The surface this binder covers is a patch of loops on a GIY-YIG domain-containing protein from Pseudoalteromonas. One stretch offers exposed backbone and a mix of polar and nonpolar side chains, and a segment from further along the chain lies beside it.

The target sequence, possibly just one domain of the protein, is: MSHFWIYIGADTSKSNWSKVGKTAKGLKGRHTSSQNPGYHIQTAFNIISGDVHKIERELLNYIETLPGVERLRHVSTGSKSECFSVPPSEMANIVEYFIEHNYPSSVNYEALHDRMCRYELNSNAKNQNKPLKLSPNCYRPGNNEVYESDLGGGHFIDHETGKEGYRDEEGNVYWKY

The starting design, a 63-residue minibinder, is: LRRIPIARFILPRDAKELVHKIADAIAELFPGYDVKAYSTPLPGGLAAFDFVVIETEEVARRR

Folding the sequences together gives this model.
């Protein structure tokens, strides 16, 4: 697994918003790079070959040309940001499509189902005191930790499944599907 | 859910039938687990296939 990633950031307070980012230093620290505690990495793609900076630059240009997509601008300068008025799950599909069609040798695959590998948040209901981590659709030795986003009032999102859940005061979990 | 690494094979990228036969053999040895085969492209038309088994929710609850 390389330290090069393209990732989709999400914010629990915003349904029609996502960030597309890159890193050459792994995903550690990128989960909390915003002061908004609802910010998290929802999906990531491991870039095993090629130039992640070039790939991400071409990707951002591709996304902003798509019908119905708005690339947001920084309020202070008016310059283009890496944020879009696109829900994170839809952005993950867009990013997957771009990588699969333009950089198919730069990523891992799950061969039995012919699927490009993604890393998505998951939950560890047995380990509520630890922050959630991305878990792969693709195996990654030594890393099984899971992710939840707290929505308040006992409600949360399980980032492994994308499902909303409710945890009562006794610790019982009920899934809203 | 637990993920257990089983084997790694270096095969031609198009060795799909062999990959499925290996997965079927692993599935017979690990009832109640899902099998995945993760491929990593390599030079020369090859790929590394990493076979893992992932416990199902049912198996995890019994554990």
């Amino acid at each position: 697994m390389s330290h090069f990633w393209i990732y989709i950031g999400a914010d629990t307070s915003k349904s029609n918003w996502s960030k597309v980012g890159k890193t050459a230093k792994g995903l550690k620290g990128r989960h909390t790079s915003s002061q908004n505690p609802g910010y998290h990495i929802q999906t990531a793609f491991n870039i095993i070959s090629g130039d992640v900076h070039k790939i991400e630059r071409e990707l951002l240009n591709y996304i902003e040309t798509l019908p119905g997509v708005e690339r947001l601008r920084h309020v202070s300068t008016g310059s283009k940001s890496e944020c879009f008025s696109v829900p994170p799950s839809e952005m993950a599909n867009i990013v997957e499509y771009f990588i699969e069609h333009n950089y198919p040798s730069s990523v891992n695959y799950e061969a039995l189902h012919d699927r490009m590998c993604r890393y998505e948040l998951n939950s560890n209901a047995k380990n509520q005191n630890k922050p959630l981590k991305l878990s792969p659709n693709c195996y990654r030795p030594g890393n099984n930790e899971v992710y939840e986003s707290d929505l308040g009032g006992g409600h949360f999102i399980d980032h492994e499944t994308g499902k909303e859940g409710y945890r009562d005061e006794e610790g019982n979990v009920y899934w809203k599907y | 859910l637990r993920r257990i690494p089983i084997a790694r094979f270096i095969l031609p990228r198009d060795a799909k039938e062999l990959v499925h036969k290996i997965a079927d053999a692993i599935a017979e040895l690990f009832p109640g687990y899902d099998v995945k085969a993760y491929s990593t492209p390599l030079p020369g038309g090859l790929a590394a296939f990493d076979f893992v088994v992932i416990e199902t929710e049912e198996v995890a609850r019994r554990r």

All structures and effects on binding here are computed, and none is measured.

Residues numbered above 100 belong to the target, and lower numbers to the binder unless stated otherwise. At the outset, the binder's second strand runs along the target from Asn108 to Ala111, while its first helix covers Leu112 and forms a salt bridge from Lys16 to Asp114. Each mutant is compared with the parent, the best design so far, and is carried forward only if it does better.

Does Lys36→Tyr/Pro41→Gln reduce the binder's affinity for the target? Yes, predicted affinity decreases. Both positions are on the second strand, where Lys36 rests against Glu110 and Pro41 grazes Ser105, Val107 and the target's Ile48. Tyrosine gives up a positive charge beside an acid, and glutamine frees a backbone that proline restrains. Either could matter, but the mutant cannot be placed reliably enough to read its contacts.

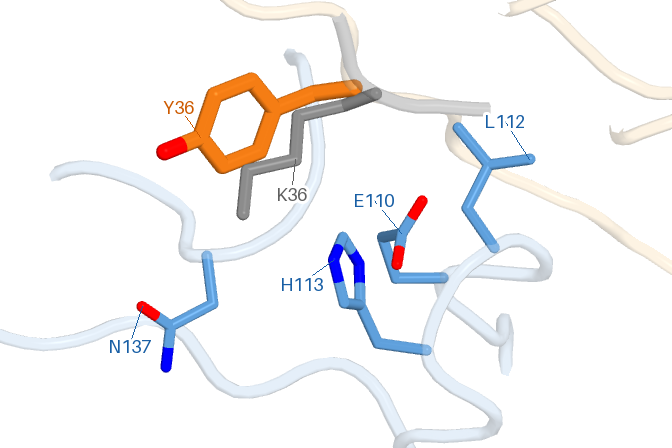
Lys36→Tyr is overlaid on the parent's pose near Glu110, Leu112 and His113, with the old side chain gray, the new one orange and target residues blue. Throughout, dashed lines are the polar contacts of just the one model drawn; the text counts only contacts that most of the models share.

Would you expect Ala37→Leu/Tyr38→Arg to help this binder engage the target? No, it should greatly hinder engagement, and no dependable pose emerges. In the parent, Ala37 hydrogen-bonds through its backbone to Glu110 and Ala111 and touches Leu112. Tyr38 lies against Glu110, Cys117, Cys138 and Tyr139. Leucine may crowd the paired backbones, while arginine puts a flexible, charged chain where a ring fitted.

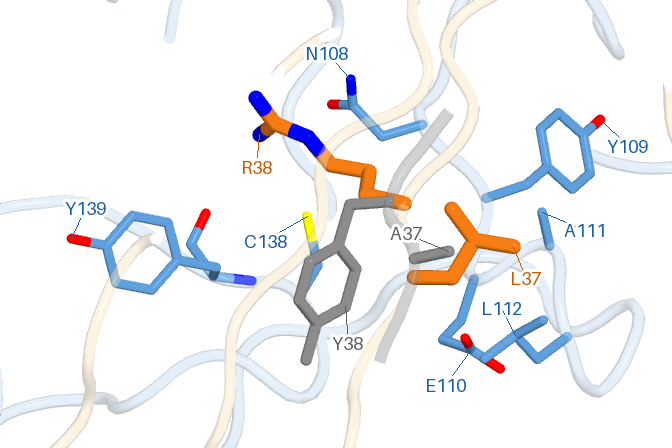
Ala37→Leu/Tyr38→Arg is overlaid on the parent's pose near Glu110, Ala111, Leu112 and Tyr139.

In what direction, if any, would Ala37→Lys/Tyr38→Trp move binding to the target? Steeply downward, by prediction, again without a trustworthy pose. Tryptophan stays aromatic, but it is larger and lacks the hydroxyl that Tyr38 can offer the backbone of Asn137. Lysine brings length and charge next to Leu112. Both positions change together, so we cannot separate their effects.

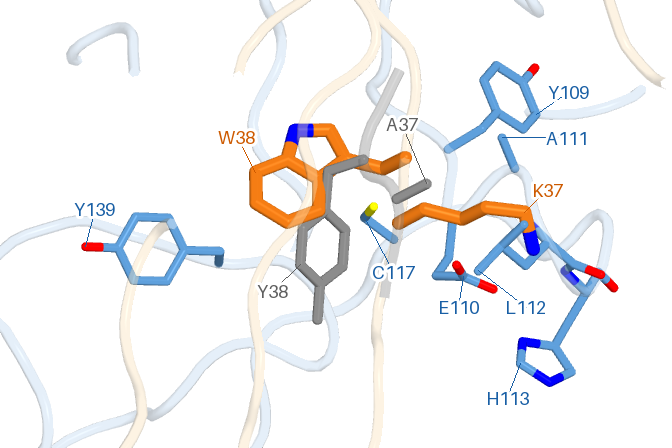
Ala37→Lys/Tyr38→Trp is overlaid on the parent's pose near Glu110, Leu112, Cys117 and Tyr139.

What does Ala47→Ser/Val52→Ile/Val59→Ala do to the strength of the complex? It is predicted to strengthen it, and this mutant becomes the parent. Position 47 on the third strand and position 59 on the second helix make no lasting target contact before or after. Ile52, also on the third strand, only brushes Tyr139, which valine packed against.

These local contacts do not explain the gain, but the whole binder shifts. His20 now hydrogen-bonds to the backbone of Leu112, Tyr38 reaches Arg140 and Pro41 meets Tyr109, while Lys36 and Ala37 lose their contacts with Glu110. The new seating may be what helps, though no single replacement can take the credit.

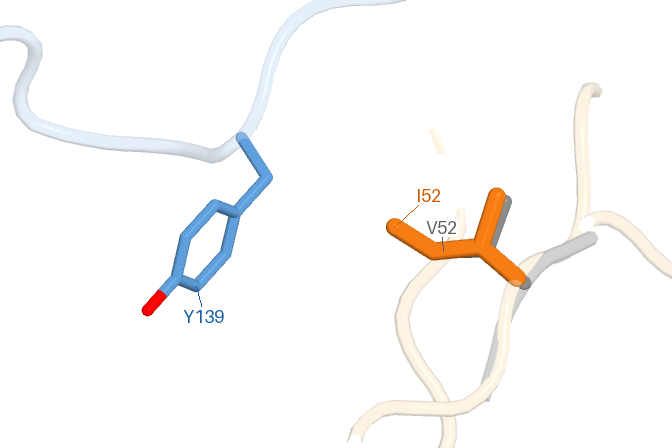
Val52→Ile is shown beside Tyr139, with the old binder overlaid on the new pose.

Does Leu1→Lys/Asp14→Asn/Ala23→Leu cost the binder affinity? Yes, predicted affinity falls sharply, and the pose becomes uncertain. Leu1 and Asp14 are loop residues with no regular target partner, whereas Ala23, on the first helix, sits against Leu112. One plausible reading is that a methyl group fills this space and leucine overfills it.

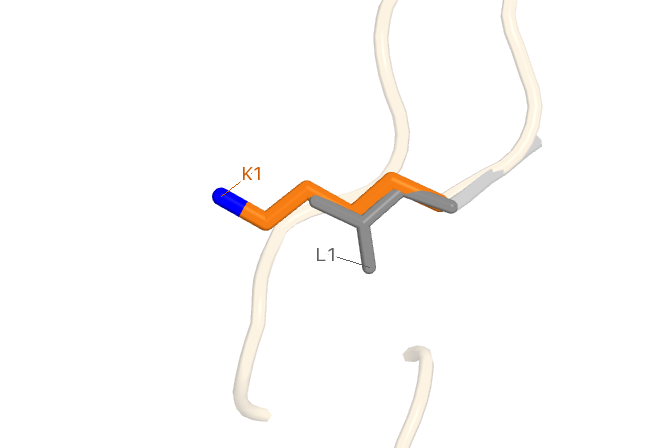
Leu1→Lys is overlaid on the parent's pose, with no target residue near enough to draw.

Would you expect Leu1→Lys/Ala23→Leu to help the binder engage? No, it too should badly hinder engagement, with no reliable placement. Asp14 is intact here, so the loss does not require its replacement. Suspicion falls on Leu23 crowding Leu112, although lysine at the start of the chain is not cleared.

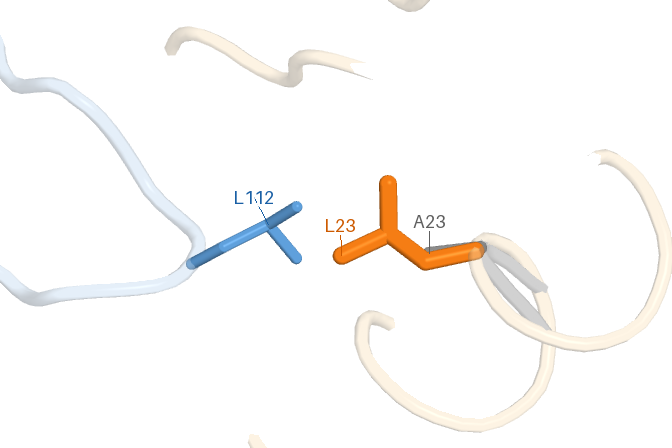
Ala23→Leu is overlaid on the parent's pose next to Leu112.

Which way, if any, would Ser39→Gln/Thr40→Ile move binding? Far downward in the prediction, leaving the new contacts unknown. In the parent's second strand, Ser39 pairs backbone to backbone with Tyr109, and Thr40 hydrogen-bonds to Asn108. Isoleucine keeps threonine's branching but has no hydroxyl to offer, and glutamine's long polar chain may suit this spot poorly.

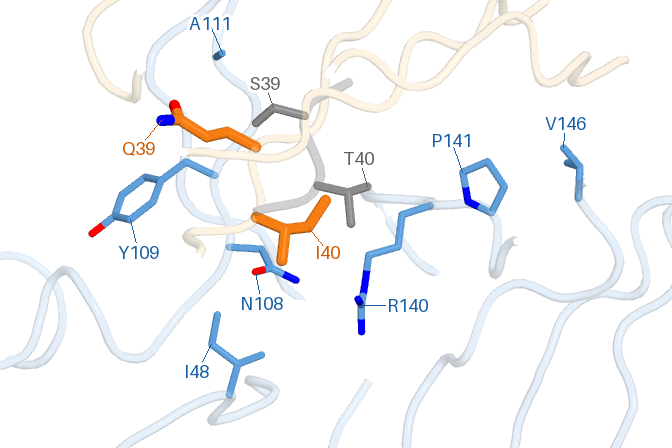
Ser39→Gln/Thr40→Ile is shown near Asn108, Tyr109, Ala111 and Pro141.

What does Leu1→Lys/Val19→Leu/Ala23→Leu do to the complex? It is expected to weaken it severely, and the binder finds no convincing position. Val19, a helical turn from Ala23, only skims Leu112. Enlarging both might seem a way to bury that leucine, but extra bulk could instead hold the helix away. Lys1 again complicates the reading.

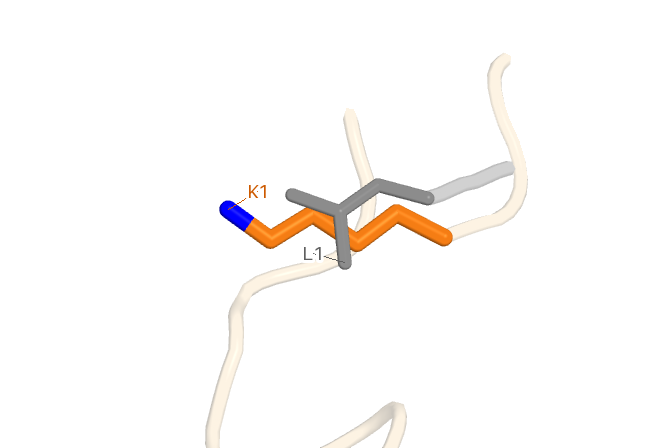
Leu1→Lys is overlaid on the parent's pose, too far from the target for any of its residues to appear.

Does Arg13→Lys/Ala37→Glu/Tyr38→Leu reduce affinity? Yes, modelled affinity drops a long way, with no credible pose. The parent's loop residue Arg13 hydrogen-bonds to Ser105, and lysine keeps its charge with less reach. Glutamate brings an acid to Ala37's nonpolar contact with Leu112. Leucine probably cannot cover Cys138, Tyr139, Arg140 and Pro141 as the ring of Tyr38 does.

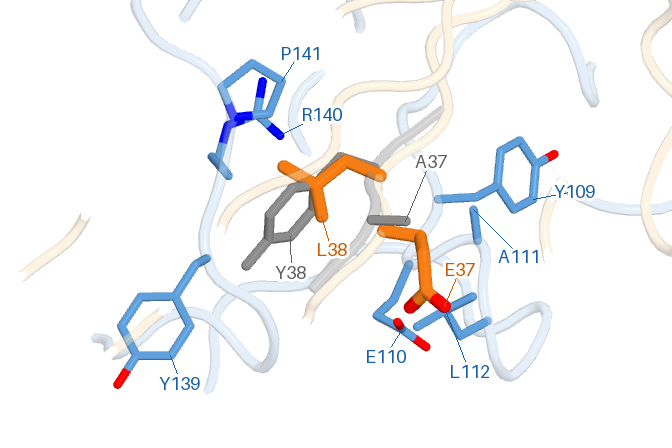
Ala37→Glu/Tyr38→Leu is overlaid on the parent's pose near Ala111, Leu112, Tyr139 and Arg140.

Would you expect Arg8→Lys/Leu42→Tyr to improve engagement? No, it should hinder it. Arg8, on the first strand, has only a glancing contact with Val146, while Leu42, on the second, packs against Val146 and Tyr147. A longer, rigid, partly polar tyrosine may fit there less well, but the mutant's pose is too uncertain to check.

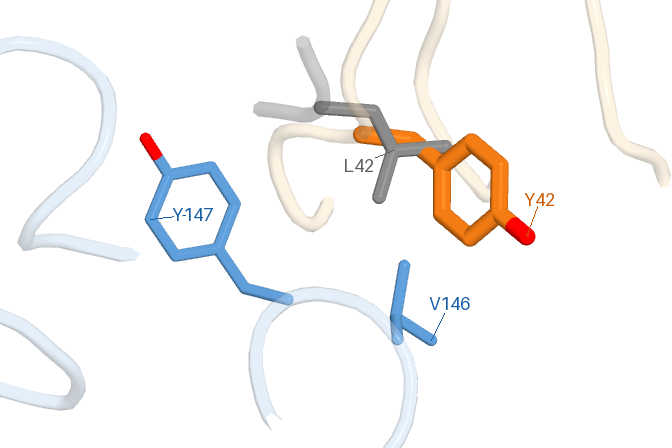
Leu42→Tyr is shown beside Val146 and Tyr147.

In what direction, if any, would Tyr38→Trp/Thr40→Phe/Leu42→Phe move binding? Strongly downward, the prediction says, with no settled pose. Three side chains on one face of the second strand all grow. Phenylalanine cannot reproduce the Thr40 hydrogen bond to Asn108, and the other two rings must fit where Tyr38 and Leu42 already touch the target. Crowding is a reasonable guess.

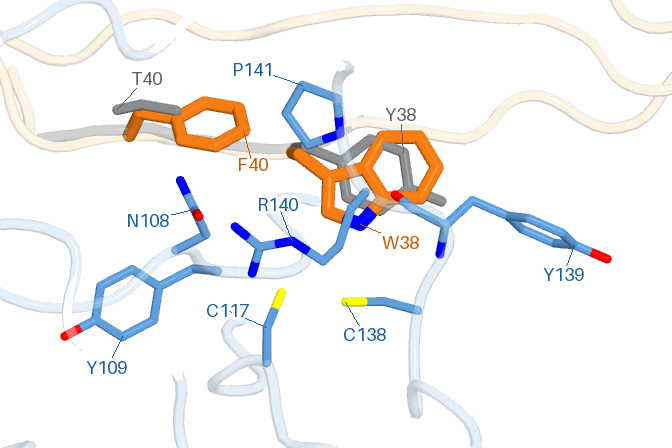
Tyr38→Trp/Thr40→Phe is overlaid on the parent's pose near Asn108, Cys138, Arg140 and Pro141.

What does Ser39→Leu/Ala48→Val do to the strength of the complex? It is predicted to strengthen it greatly, making this mutant the parent. Leu39 keeps serine's backbone pairing with Tyr109, adds a backbone hydrogen bond to Asn108, and packs against Tyr109 and Ala111. A medium-sized nonpolar side chain appears to suit that ring and methyl group. On the third strand, Val48 loses the contact alanine had with Val146.

Elsewhere, Arg13 bonds to the backbone of Pro104, Val35 reaches Leu112, and Ala37 regains its bond to Glu110. His20 loses its hydrogen bond to Leu112, and Pro41 leaves Tyr109. Leu39 is the likelier source of the gain, but Val48 could contribute indirectly.

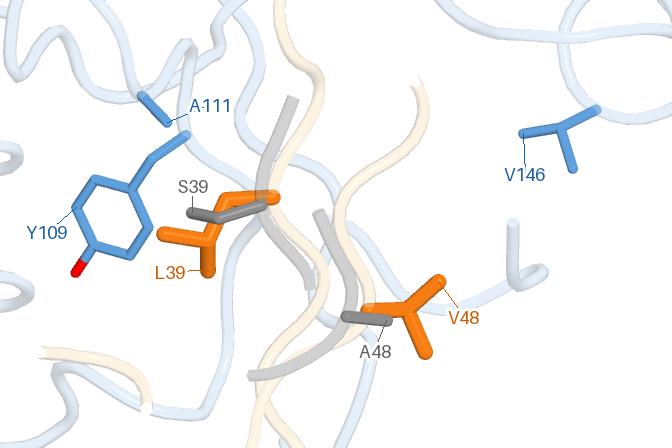
Ser39→Leu/Ala48→Val is shown with Tyr109, Ala111 and Val146.

Does Tyr38→Met/Asp50→Leu/Ile54→Leu lower affinity? Yes, computed affinity decreases greatly, and no firm pose remains. Tyr38 now hydrogen-bonds to Asn108 and packs against it, Cys117, Cys138, Arg140 and Pro141. Methionine offers neither ring nor hydroxyl. The third strand changes too, losing a charge where Asp50 meets Pro141 and altering the shape that Ile54 presents to Tyr139.

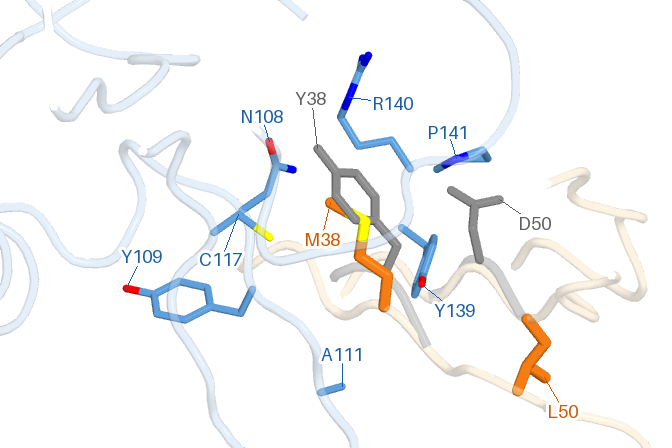
Tyr38→Met/Asp50→Leu is overlaid on the parent's pose near Asn108, Cys117, Arg140 and Pro141.

Would you expect Arg13→Asp/Leu39→Phe/Phe49→Tyr to help the binder engage? No, it should hinder engagement severely, and the placement is unreliable. Aspartate is short and cannot donate hydrogen bonds as Arg13 can to Tyr109 and the Pro104 backbone. Leu39 and the third strand's Phe49 both touch Ala111, so a new ring and an added hydroxyl may crowd that small nonpolar patch.

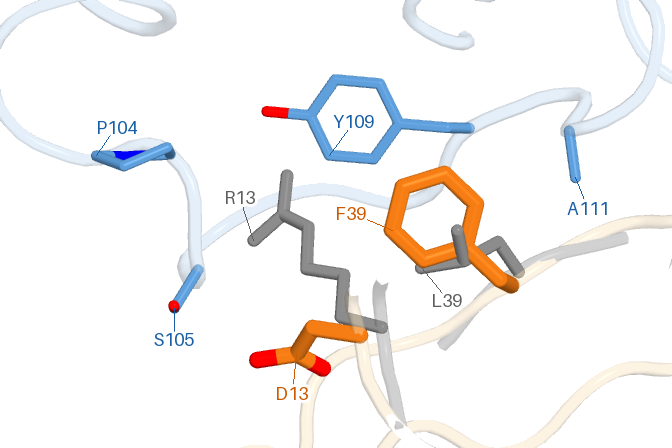
Arg13→Asp/Leu39→Phe is overlaid on the parent's pose near Pro104, Tyr109 and Ala111.

Where would Arg3→Tyr/Ala23→Ile/Tyr38→Arg take binding? Sharply downward, by prediction, with no pose secure enough to inspect. The first strand loses the arginine that hydrogen-bonds to the Arg140 backbone, and the helix again gains bulk against Leu112. Arginine at 38 would also put a positive charge near Arg140. Any of these could contribute.

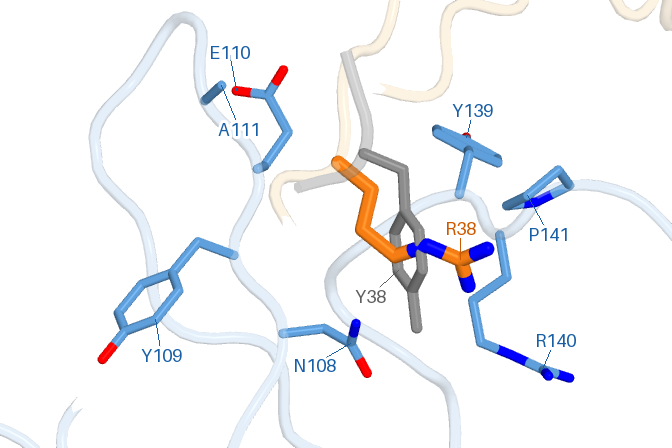
Tyr38→Arg is overlaid on the parent's pose near Asn108, Tyr139, Arg140 and Pro141.

What does His20→Thr/Pro41→Gln/Asp50→Leu do to the complex? It is expected to weaken it greatly, leaving the binder's position in doubt. Three packing contacts are disturbed: His20 on Leu112, Pro41 on Ser105 and Asp50 on Pro141. Threonine may be too short to stand in for histidine. Gln41 and Leu50 have each appeared in a poorer mutant before, but never alone.

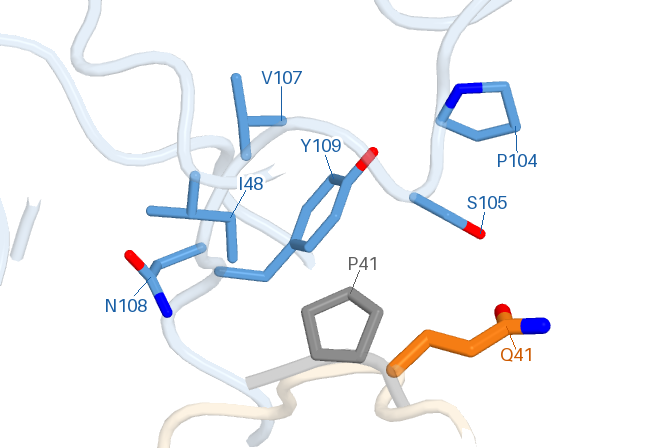
Pro41→Gln is overlaid on the parent's pose near Ser105, Val107 and the target's Ile48.

Does Leu39→Ser/Ile52→Phe reduce affinity? Yes, predicted affinity falls steeply. Ser39 still pairs with the Tyr109 backbone, but the packing on Tyr109 and Ala111 and the bond to Asn108 are gone. Phe52 loses even isoleucine's light touch on Tyr139, Arg140 and Pro141. The binder shifts, separating Tyr38 from Asn108 and breaking the Ala37 bond to Glu110. This fits the idea that Leu39 steadies the strand, though Phe52 may share responsibility.

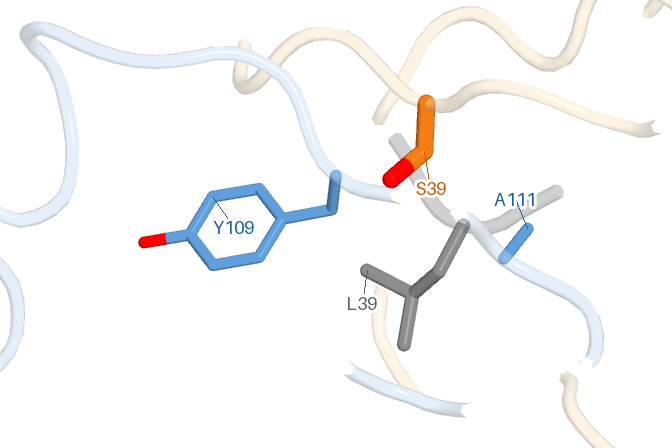
Leu39→Ser is shown beside Tyr109 and Ala111.

Would you expect Val19→Leu/Leu39→Ser/Ile52→Phe to aid engagement? No, it should be a major hindrance. Leu19 merely grazes Ala111 and Leu112, as valine did, and Phe52 again has no lasting contact. Ser39 keeps both backbone bonds and adds a hydrogen bond to the Tyr109 backbone, yet lacks leucine's packing. In the shifted pose, Tyr38 trades Asn108 for Glu110, Pro41 meets the target's Ile48, and Arg13 loses its bond to Pro104. The extra polar contact apparently cannot make up for what is lost.

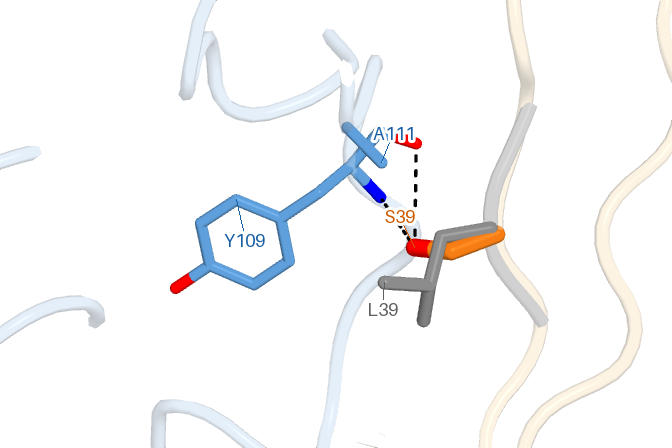
Leu39→Ser is shown near Tyr109 and Ala111, with the old binder overlaid on the new pose.

In what direction, if any, would Ala23→Leu/Leu39→Ser move binding? Far downward, according to the prediction, and no dependable pose is found. Bulk is added against Leu112 and removed from Tyr109 and Ala111. The loss occurs without Lys1 or Phe52, which adds to the case against both replacements without isolating either.

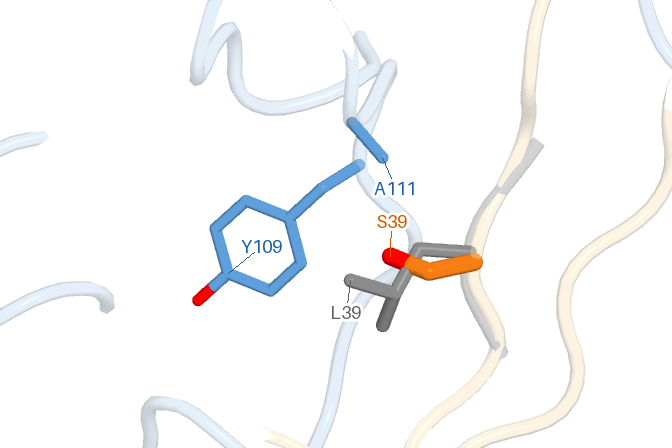
Leu39→Ser is overlaid on the parent's pose beside Tyr109 and Ala111.

The best design overall therefore carries Ser39→Leu/Ala47→Ser/Ala48→Val/Val52→Ile/Val59→Ala. It is predicted to bind far better than the starting design, and its interface is modelled with confidence.

Its sequence is: LRRIPIARFILPRDAKELVHKIADAIAELFPGYDVKAYLTPLPGGLSVFDFIVIETEEAARRR

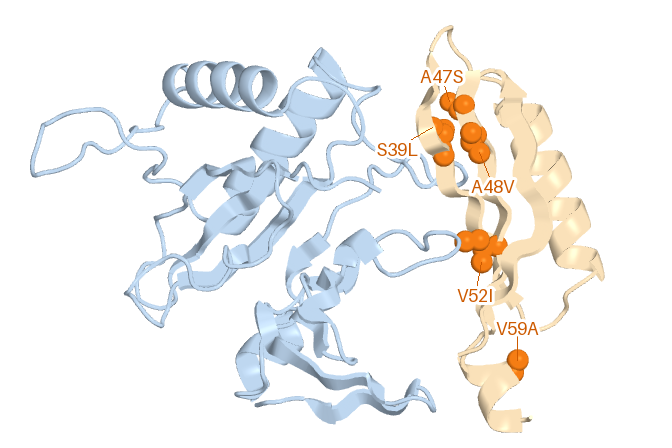
The final complex shows the target in pale blue and the binder in pale orange, with side chains that differ from the start as orange spheres.

So what does this target want from a binder? The predictions favor a strand whose backbone, at positions 37 and 39, pairs with the target from Asn108 to Ala111. On that strand they favor a small Ala37 beside Leu112, a medium-sized nonpolar Leu39 against Tyr109 and Ala111, and the ring and hydroxyl of Tyr38 among Asn108, Cys117, Cys138, Arg140 and Pro141. Thr40 adds a polar contact with Asn108, and Lys36 and Pro41 flank the run.

Around this center, Ala23, His20 and Val35 cover Leu112, Phe49 covers Ala111, and Asp50 and Ile54 meet Pro141 and Tyr139. At the edges, Arg3 and Arg13 reach target backbone, while Lys16 pairs with Asp114.

The predictions disfavor mutants that enlarge Ala23 or Ala37, replace Tyr38, put large nonpolar groups at 40, or exchange Leu39 for a polar or aromatic residue. Since every replacement came with others, these preferences are inferences. Together they favor keeping the close backbone pairing and adding nonpolar bulk only where the target leaves room.